# Mutating a nanobody against a Bifidobacterium haloacid dehalogenase-like hydrolase

Target hydrolase sequence: MARYDAVFFDLYGTLIDIRTDEWSQAAWEALRVALNDAGAGYADGDEAKRRFDEELAREMSGHEDDRWYEPEYIPVYQRMLAAHGVDADESTARAIGWVFRHSTTSLFRLYPGVLELLEALGKAGIRTVLVSNAQSSFTRPELALLGLDKALDRILISSEEGTRKPGPKLFELALRREGIDAKRAVMVGNDTTCDIAGAASAGIDGIYLHTEISPESDPDECPQALLSCKGADYGAVLDFVLGRD

Starting nanobody sequence: EVQLVESGGGLVQPGGSLRLSCAASGRVTSNTPMAWYRQAPGKGRELVAGIFNDDSIKYADSVKGRFTISRDNAKNTLYLQMNSLRPEDTAVYYCAAGETWLDVMQNVFGNDKDYWGQGTLVTVSS

Backbone model:
Amino acid sequence: MARYDAVFFDLYGTLIDIRTDEWSQAAWEALRVALNDAGAGYADGDEAKRRFDEELAREMSGHEDDRWYEPEYIPVYQRMLAAHGVDADESTARAIGWVFRHSTTSLFRLYPGVLELLEALGKAGIRTVLVSNAQSSFTRPELALLGLDKALDRILISSEEGTRKPGPKLFELALRREGIDAKRAVMVGNDTTCDIAGAASAGIDGIYLHTEISPESDPDECPQALLSCKGADYGAVLDFVLGRD
Amino acid sequence: EVQLVESGGGLVQPGGSLRLSCAASGRVTSNTPMAWYRQAPGKGRELVAGIFNDDSIKYADSVKGRFTISRDNAKNTLYLQMNSLRPEDTAVYYCAAGETWLDVMQNVFGNDKDYWGQGTLVTVSS
């Protein structure tokens, strides 16, 4: 008998092996070029970066009391264009965000075995739900490129929901949308705080994967998790979830 | 690639003043949001003050009117002027540099895209 009705997954460092550098001057120059291709007049990447941070601060206004609030970057890009007289629709803003994200990325792939894991869970009647701290303009294209948008049963992205891990609200929303009790879900993630402790705050069991993307200060094993794995050991995850240990 | 070195901590009497400095190097520029955090004994790390530029500054409620954050872009140095110090200000103070202003405002521990100094101890005691 399976231990759970649903498996909640973190994305980056859990299902996707990725390297990004948002400090990159080249990435901010790429954003500037994309904004200017859409009609803006930013002089260089540094000016674009300053404006991005200014508009992001405005997006946070009114949410100071919500520690776990997650803004959406799409309105930020729209306001950066509006500052130069350009009235951009959402699809244009999404494309601009994707240019920036792509420019930051030097490694981007599924961990081996991800699709096999998701298929095996689906065949066992277990729902697979993504619960990710992410920006929709970055992550939706990434999911599509790797086929995860079709392989997962449900996708929750923090920027789309306005709230982030380790706050309990995103986990509680996932439970509500799946119509299950917290005890019937398990969170699989690579971050002891955001994934494991966050899930625990919503009453959800944790499985910890210590990957190279795990925070540097995080240990090899997480005491708060029911299972700790070195790397993305999906065989161990599947066995545990199915009660085959 | 980024180094943050705090200095200026020490022992001070209640009502006294200290000025903390954070020397930044590497990829930190005038466009880099920076902050001071503190961790009191037995407590979690909390935001004290953050700065992006002269027009984008945030203070924790507990320090408003007493502490002033500033930066010297020519020296690539972040400052915290702490006046009217209280025993509850006793903590290790950390300098932090973030990718975006959001990093500074969220007051989240363990963000692997942020950089942290090693900390400087401030003790306020009679």
């Amino acid at each position: 008998m399976a231990r759970y009705d649903a498996v909640f997954f973190d994305l980056y460092g859990t299902l996707i092996d990725i390297r990004t550098d948002e400090w990159s001057q080249a990435a901010w120059e790429a954003l500037r070029v994309a904004l200017n291709d859409a009609g803006a007049g930013y002089a260089d990447g540094d000016e674009a970066k300053r404006r991005f941070d200014e508009e992001l601060a405005r997006e946070m206004s009114g949410h100071e009391d919500d520690r776990w609030y997650e803004p959406e970057y799409i309105p930020v890009y729209q306001r950066m264009l509006a500052a130069h007289g350009v009235d951009a629709d959402e699809s244009t803003a999404r494309a601009i965000g994707w240019v920036f994200r792509h420019s930051t990325t030097s490694l981007f792939r599924l961990y081996p075995g991800v699709l096999e894991l998701l298929e095996a869970l689906g065949k066992a009647g277990i729902r697979t739900v993504l619960v990710s701290n992410a920006q929709s303009s970055f992550t939706r294209p990434e999911l599509a490129l790797l086929g995860l948008d079709k392989a997962l049963d449900r996708i929750l992205i923090s920027s789309e929901e306005g709230t982030r891990k380790p706050g309990p609200k995103l986990f509680e929303l996932a439970l509500r949308r799946e119509g299950i009790d917290a005890k019937r879900a398990v969170m699989v993630g690579n971050d002891t705080t955001c994934d494991i402790a966050g899930a625990a705050s919503a009453g959800i069991d944790g499985i910890y994967l210590h990957t190279e993307i795990s925070p540097e200060s995080d240990p090899d094993e997480c005491p708060q998790a029911l299972l700790s794995c070195k790397g993305a050991d999906y065989g161990a995850v599947l066995d545990f979830v199915l009660g085959r240990d | 690639e980024v180094q943050l070195v705090e200095s200026g901590g020490g022992l001070v009497q209640p009502g006294g003043s200290l000025r903390l400095s954070c020397a930044a190097s590497g990829r930190v520029t005038s466009n880099t949001p920076m902050a001071w955090y503190r961790q009191a004994p037995g407590k979690g790390r909390e935001l004290v003050a953050g700065i992006f530029n002269d027009d984008s500054i945030k203070y924790a409620d507990s320090v408003k009117g007493r502490f002033t954050i500033s930066r010297d872009n020519a020296k690539n140095t972040l400052y915290l002027q702490m006046n009217s110090l209280r025993p509850e200000d006793t903590a290790v103070y950390y300098c932090a540099a973030g990718e975006t202003w959001l990093d500074v405002m969220q007051n989240v521990f363990g963000n692997d895209k942020d950089y942290w100094g090693q900390g400087t101890l401030v003790t306020v005691s009679s």

The site combines a target helix, running through Asp46, Lys49, Asp53 and Met60, with loops bearing Glu22, Trp23, Trp68 and Arg164. The nanobody meets it with all three binding loops, chiefly CDR3. Residues are numbered sequentially along each chain, not by an antibody scheme.

All structures and changes in binding are computed predictions, unconfirmed by measurement. Each candidate is compared with the parent sequence, the best design up to that point.

## N31Y and A97W

In CDR1, Asn31 hydrogen-bonds to target Lys49 and the Asp46 backbone and rests against Arg50. In CDR3, Ala97 grazes target Trp23. The predicted effect of N31Y with A97W on binding is detrimental. The candidate cannot be placed reliably, but tyrosine may be too long to reproduce asparagine's hydrogen bonding, and tryptophan may crowd its neighbors.

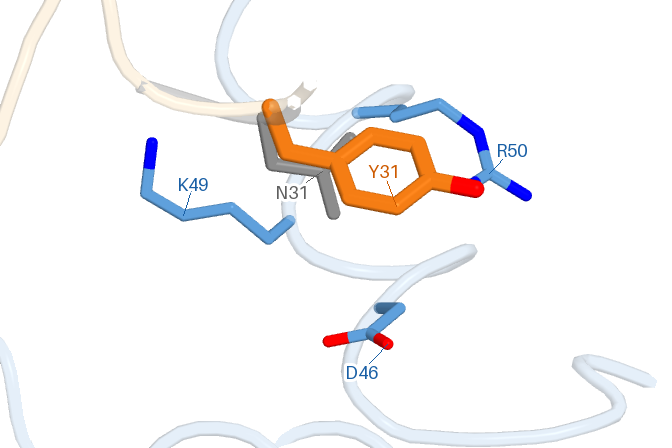
N31Y overlaid on the parent's pose, with the old side chain gray, the new one orange, and target Asp46, Lys49 and Arg50 blue. Only one of the repeated predictions is pictured each time, with dashes for its possible hydrogen bonds; only those that persist from model to model count as bonds in the text.

## R27H and T100Y

Binder Arg27 forms a salt bridge with target Asp21 and lies against Trp23, while binder Thr100 skims target Phe52, Asp53 and Leu56. The pair is predicted to destabilize the complex. The new contacts are uncertain. Histidine, shorter and mostly neutral, probably gives up the salt bridge, and tyrosine may not fit beside the helix.

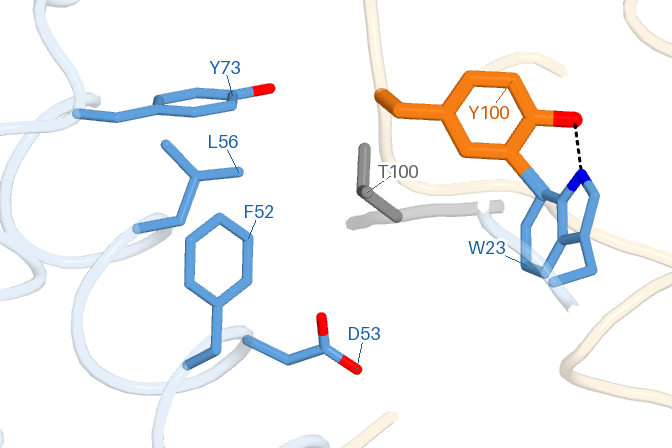
T100Y with target Trp23, Phe52, Asp53, Leu56 and Tyr73.

## E99W and T100Y

Binder Glu99 contacts target Trp23 and the like-charged Glu22, and its backbone bonds to Lys49. Binder Thr100 lightly meets the helix. In the computational screen, these mutations are predicted to weaken binding. No dependable pose emerges; adjacent large rings may cost more than removing the charge repulsion gains.

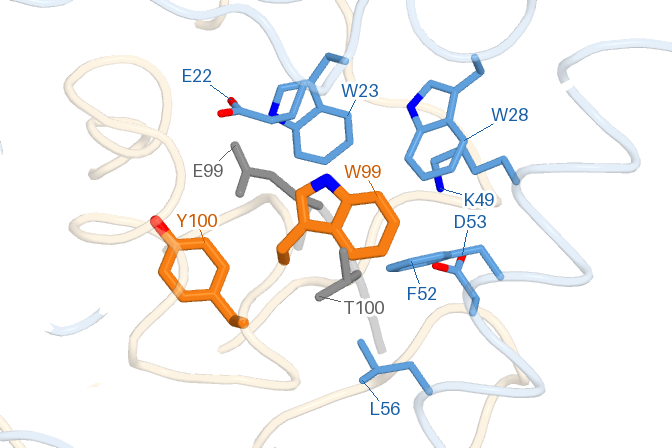
E99W and T100Y with target Glu22, Trp23, Trp28, Lys49 and Phe52.

## W101F and K113S

Binder Trp101 lies on target Asp53 and Ala57, with a backbone hydrogen bond to Asp53. Binder Lys113 bonds to the target's Thr20 backbone and, through its own backbone, to Trp23. The computed effect on binding is detrimental. The geometry is unresolved, but both replacements are smaller and plausibly cover less of the target.

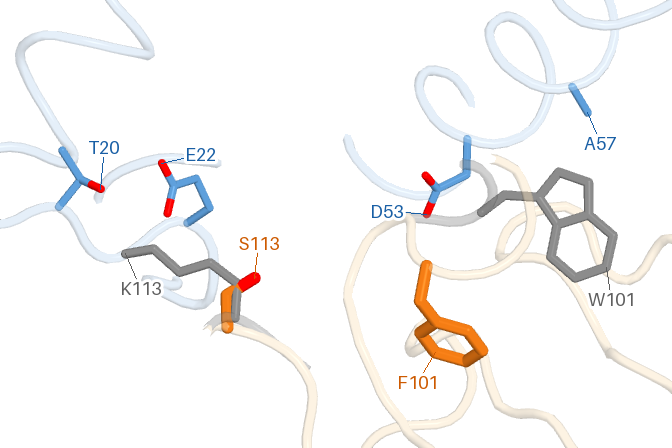
W101F and K113S on the parent's pose, with target Thr20, Glu22, Asp53 and Ala57.

## N31T, T100I, L102I and Y115H

Binder Asn31 and Thr100 face the target helix. Binder Leu102 nestles against target Leu56, Met60 and Pro71, and binder Tyr115 against target Trp23. Together the mutations destabilize the modelled complex. Without a trustworthy pose none can be singled out, although branching near the backbone at positions 31 and 102 could spoil their fit.

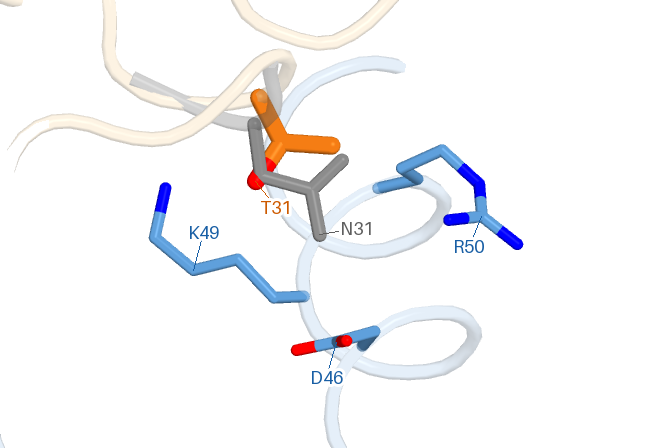
N31T on the parent's pose, with target Asp46, Lys49 and Arg50.

## E99P and G110A

Binder Glu99 sits close to the negative charge of target Glu22, and binder Gly110 brushes target Pro215. The screen predicts that this pair greatly strengthens binding, and it enters the parent sequence.

Pro99 keeps the packing against target Glu22 and Trp23 and the backbone bond to Lys49, while Ala110 makes only glancing contact. Binder Thr100 now settles against target Trp28 and Phe52, and the binder's own Phe52 reaches target Glu54. Proline probably removes repulsion and stiffens CDR3, though its contribution cannot be separated from that of G110A.

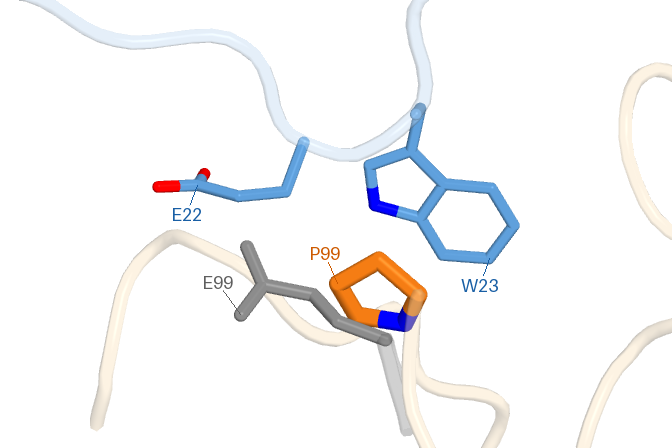
E99P with target Glu22 and Trp23.

## R27K, N31F, P33G and F52R

Binder Arg27 pairs with target Asp21, while binder Asn31 bonds to the helix and Pro33 grazes it. In CDR2, Phe52 covers target Arg50, Asp53 and Glu54. The predicted effect is strongly detrimental, and no reliable pose is found. Phenylalanine lacks asparagine's hydrogen-bonding amide, glycine may loosen CDR1, and the new arginine could repel target Arg50.

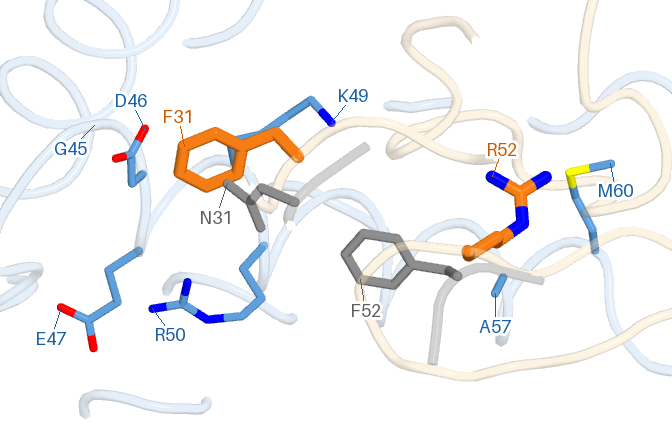
N31F and F52R on the parent's pose, with target Asp46, Lys49, Arg50, Ala57 and Met60.

## F52L and T100G

Binder Phe52 rests on target Arg50, Asp53 and Glu54, and binder Thr100 on target Trp28 and Phe52. These mutations are expected to destabilize the complex severely. The resulting arrangement is uncertain, but glycine has no side chain to offer the target's aromatic rings and may make CDR3 too flexible.

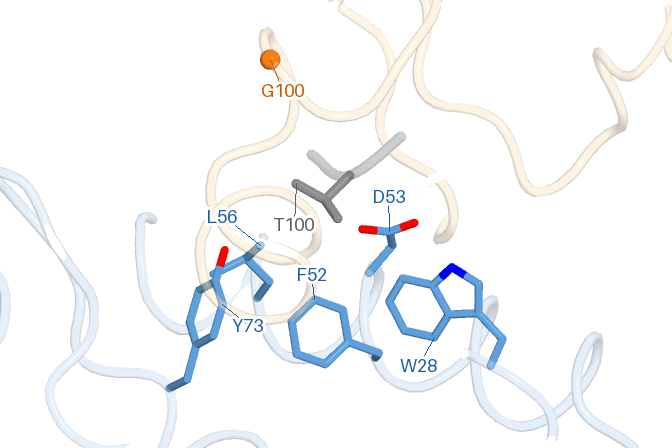
T100G on the parent's pose, with target Trp28, Phe52, Asp53, Leu56 and Tyr73.

## N31E, G98F, W101F and Q106Y

Binder Asn31 bonds to the helix, and binder Gly98 skims target Trp23. Binder Trp101 covers target Leu56, Ala57 and Met60, while binder Gln106 hydrogen-bonds to target Arg164 and the Tyr69 backbone. The screen predicts much weaker binding.

The nanobody shifts. Glu31 gains a salt bridge with target Arg50, Phe101 lies on target Asp53 and Ala57, and Tyr106 meets target Met60. However, the hydrogen bonds at these positions disappear, as does the packing of binder Phe52. Those losses apparently outweigh the new charge pair.

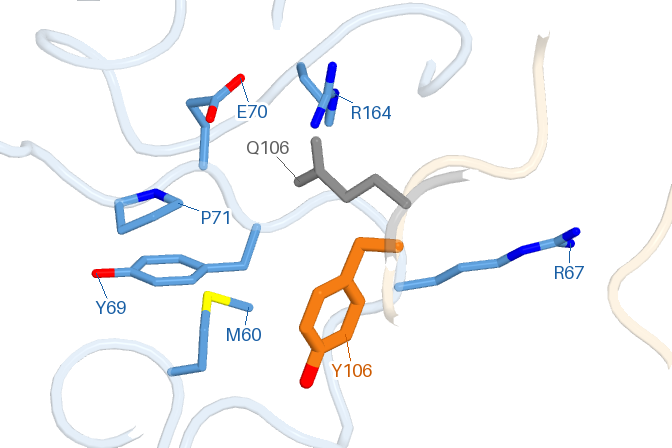
Q106Y with target Met60, Tyr69, Glu70 and Arg164.

## N31Q, S56F, A97S and G98L

Binder Asn31 bonds to target Asp46 and Lys49. The other binder residues make faint contacts, Ser56 with target Glu54 and Ala57, and Ala97 and Gly98 with target Trp23. The computed effect is strongly detrimental. No pose is secure enough to explain it, though glutamine may overshoot asparagine's partners and leucine may distort the base of CDR3.

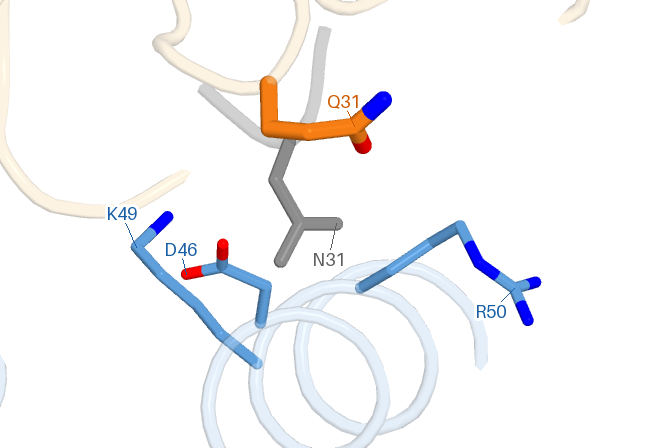
N31Q with target Asp46, Lys49 and Arg50.

## N53R, F109Y, A110S and K113L

Binder Asn53 hydrogen-bonds to target Glu54, and binder Lys113 now forms a salt bridge with target Glu22. Binder Phe109 fits against target Trp68, Pro166 and Thr193, with neighboring Ala110 near target Pro215. The set greatly destabilizes the modelled complex. Its contacts cannot be assigned, but leucine cannot keep the salt bridge, and tyrosine's hydroxyl may suit a largely nonpolar patch poorly.

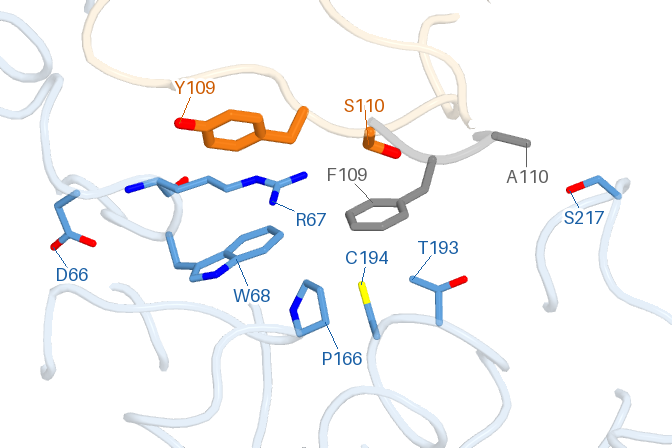
F109Y and A110S on the parent's pose, with target Trp68, Pro166, Thr193 and Ser217.

## N107G and D112I

Neither Asn107 nor Asp112, both in CDR3, makes lasting contact with the target. The screen predicts that the pair strengthens binding, and both mutations are carried forward.

Ile112 leans on target Glu22, while Gly107 remains without a partner. Binder Gln106 trades its bond to target Tyr69 for one to Glu70, binder Met105 meets target Met60, and the binder's Phe109 backbone bonds to target Arg164. Glycine may let the loop settle more closely, but either mutation could be responsible.

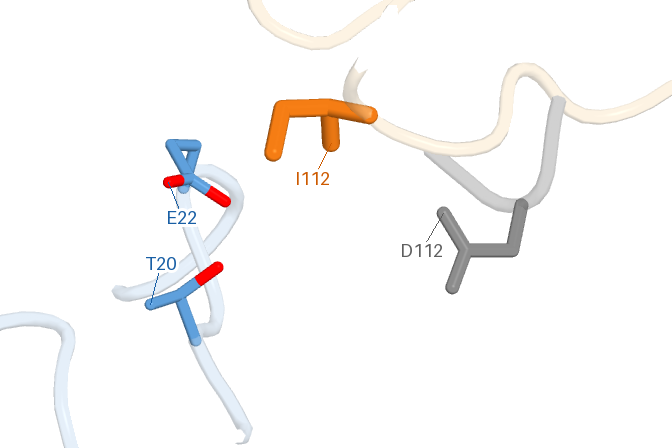
D112I with target Thr20 and Glu22, the previous binder overlaid on the new pose.

## L102F and I112D

Binder Leu102 occupies the hydrophobic patch of target Leu56, Met60, Pro71 and Tyr73, and binder Ile112 touches target Glu22. The predicted effect on binding is detrimental.

Phe102 reaches target Glu70 and Arg164 but leaves Tyr73, and Asp112 only brushes target Pro215. Binder Met105 loses target Met60, and binder Gln106 its bond to target Glu70. The larger ring plausibly displaces this stretch of CDR3, though it is not tested alone.

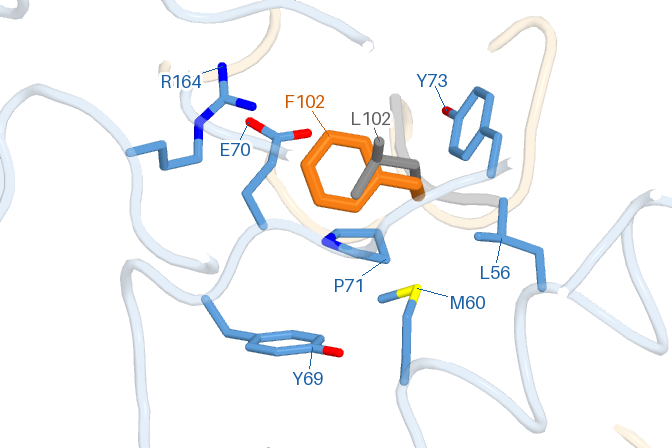
L102F with target Leu56, Met60, Glu70, Pro71, Tyr73 and Arg164.

## M34L, F52L, S56V and I112D

Binder Met34 has no stable target contact, and binder Ser56 grazes target Ala57. Binder Phe52 covers target Arg50, Asp53 and Glu54, while binder Ile112 touches target Glu22. The combination is predicted to stabilize the complex and becomes the parent sequence.

Leu52 retains target Asp53 and Glu54, Val56 makes only light contact, and Leu34 has no steady partner. Asp112 now lies against target Pro215 and bonds to the Glu216 backbone, which may contribute. F52L and I112D each appeared in a poorer candidate, suggesting that their companions caused those losses or that their effects depend on context.

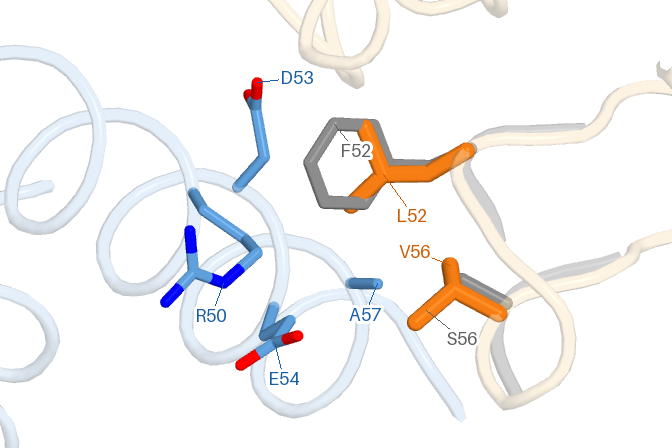
F52L and S56V with target Arg50, Asp53, Glu54 and Ala57.

## D54E and G98A

Binder Asp54 has no persistent target partner, and binder Gly98 skims target Trp23. The screen predicts essentially unchanged binding, so the parent sequence is kept. The new glutamate also finds no partner, and Ala98 makes the same faint contact. Such small changes at the margin seem to be tolerated.

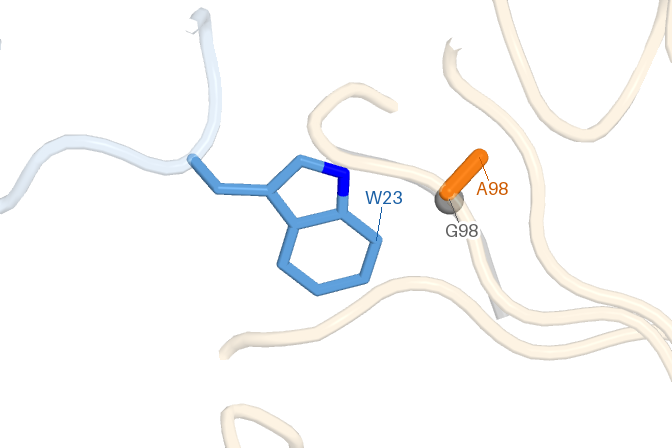
G98A with target Trp23.

## N53Q, A97W, P99F and Q106E

Binder Asn53 bonds to target Glu54. Binder Ala97 grazes target Trp23, and binder Pro99 sits against that ring and target Glu22. Binder Gln106 bonds to target Glu70 and lies along Arg164. The computed effect is strongly detrimental, with no credible pose. Glu106 may repel target Glu70, and the added rings may crowd target Trp23.

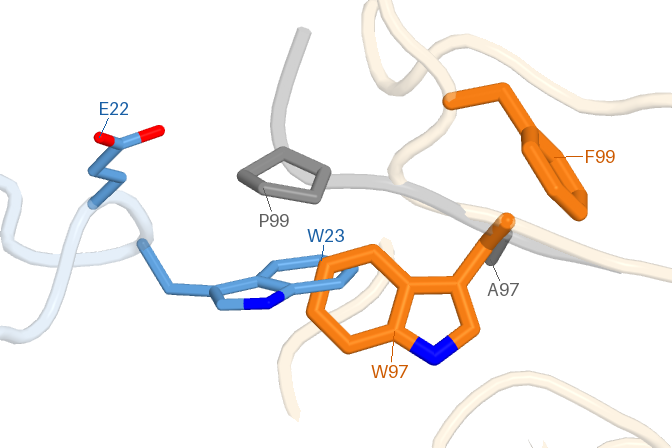
P99F and A97W on the parent's pose, with target Glu22 and Trp23.

## K58A, P99I, W101M and Q106W

In CDR2, Lys58 forms a salt bridge with target Glu64. In CDR3, Pro99 meets target Glu22 and Trp23, Trp101 covers target Asp53, Ala57 and Met60, and Gln106 bonds to target Glu70. These mutations are predicted to destabilize the complex greatly.

Ile99 preserves proline's contacts, but Ala58 loses the salt bridge and Met101 keeps only target Asp53. Trp106 turns to target Met60, His63 and Glu64, and binder Thr100 and Leu102 lose some packing. The decline probably reflects several losses together.

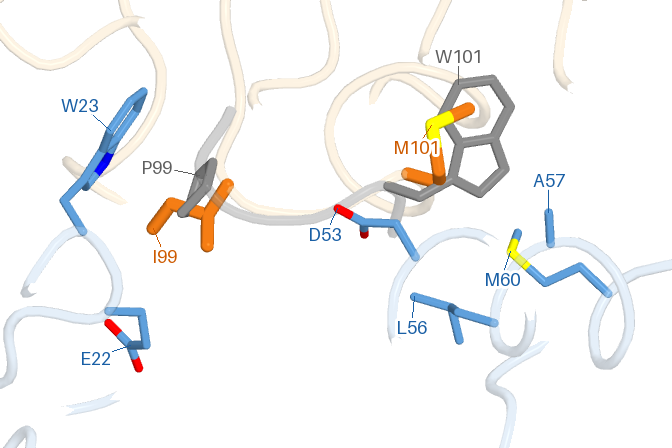
P99I and W101M with target Glu22, Trp23, Asp53, Ala57 and Met60.

## The resulting design

The best design is the candidate made by M34L, F52L, S56V and I112D. It differs from the start by M34L, F52L, S56V, E99P, N107G and G110A, position 112 having returned to aspartate. Its interface is modelled with confidence, and its predicted binding is far better than that of the start.

Final sequence: EVQLVESGGGLVQPGGSLRLSCAASGRVTSNTPLAWYRQAPGKGRELVAGILNDDVIKYADSVKGRFTISRDNAKNTLYLQMNSLRPEDTAVYYCAAGPTWLDVMQGVFANDKDYWGQGTLVTVSS

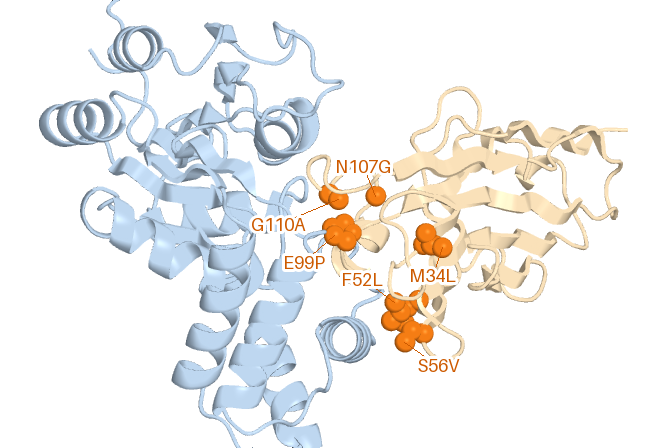
The whole final complex, with the target pale blue, the binder pale orange and side chains that differ from the start as orange spheres.

## What the target wants from a binder

The predictions favor a CDR3 with closely fitted side chains: compact Thr100 against target Trp28 and Phe52, broad Trp101 along the helix, aliphatic Leu102 in the patch around target Leu56 and Met60, and Phe109 against target Trp68. At position 99, beside target Glu22, they favor compact, uncharged proline. Binder Arg27, Thr32 and Tyr115 help enclose target Trp23.

Around this core, they favor positive Arg27, Lys58 and Lys113 opposite target Asp21, Glu64 and Glu22, and the hydrogen-bonding amides of binder Asn31, Asn53 and Gln106. Binder position 52 accepts leucine or phenylalanine, and 112 aspartate or isoleucine, depending on context.

They argue against bulky residues at binder positions 97 and 98, aromatic rings at 99, 100, 102 or 106, glycine at 100, shrinking Trp101 and replacing Asn31. Because every candidate combines mutations, these preferences remain inferences from groups of changes.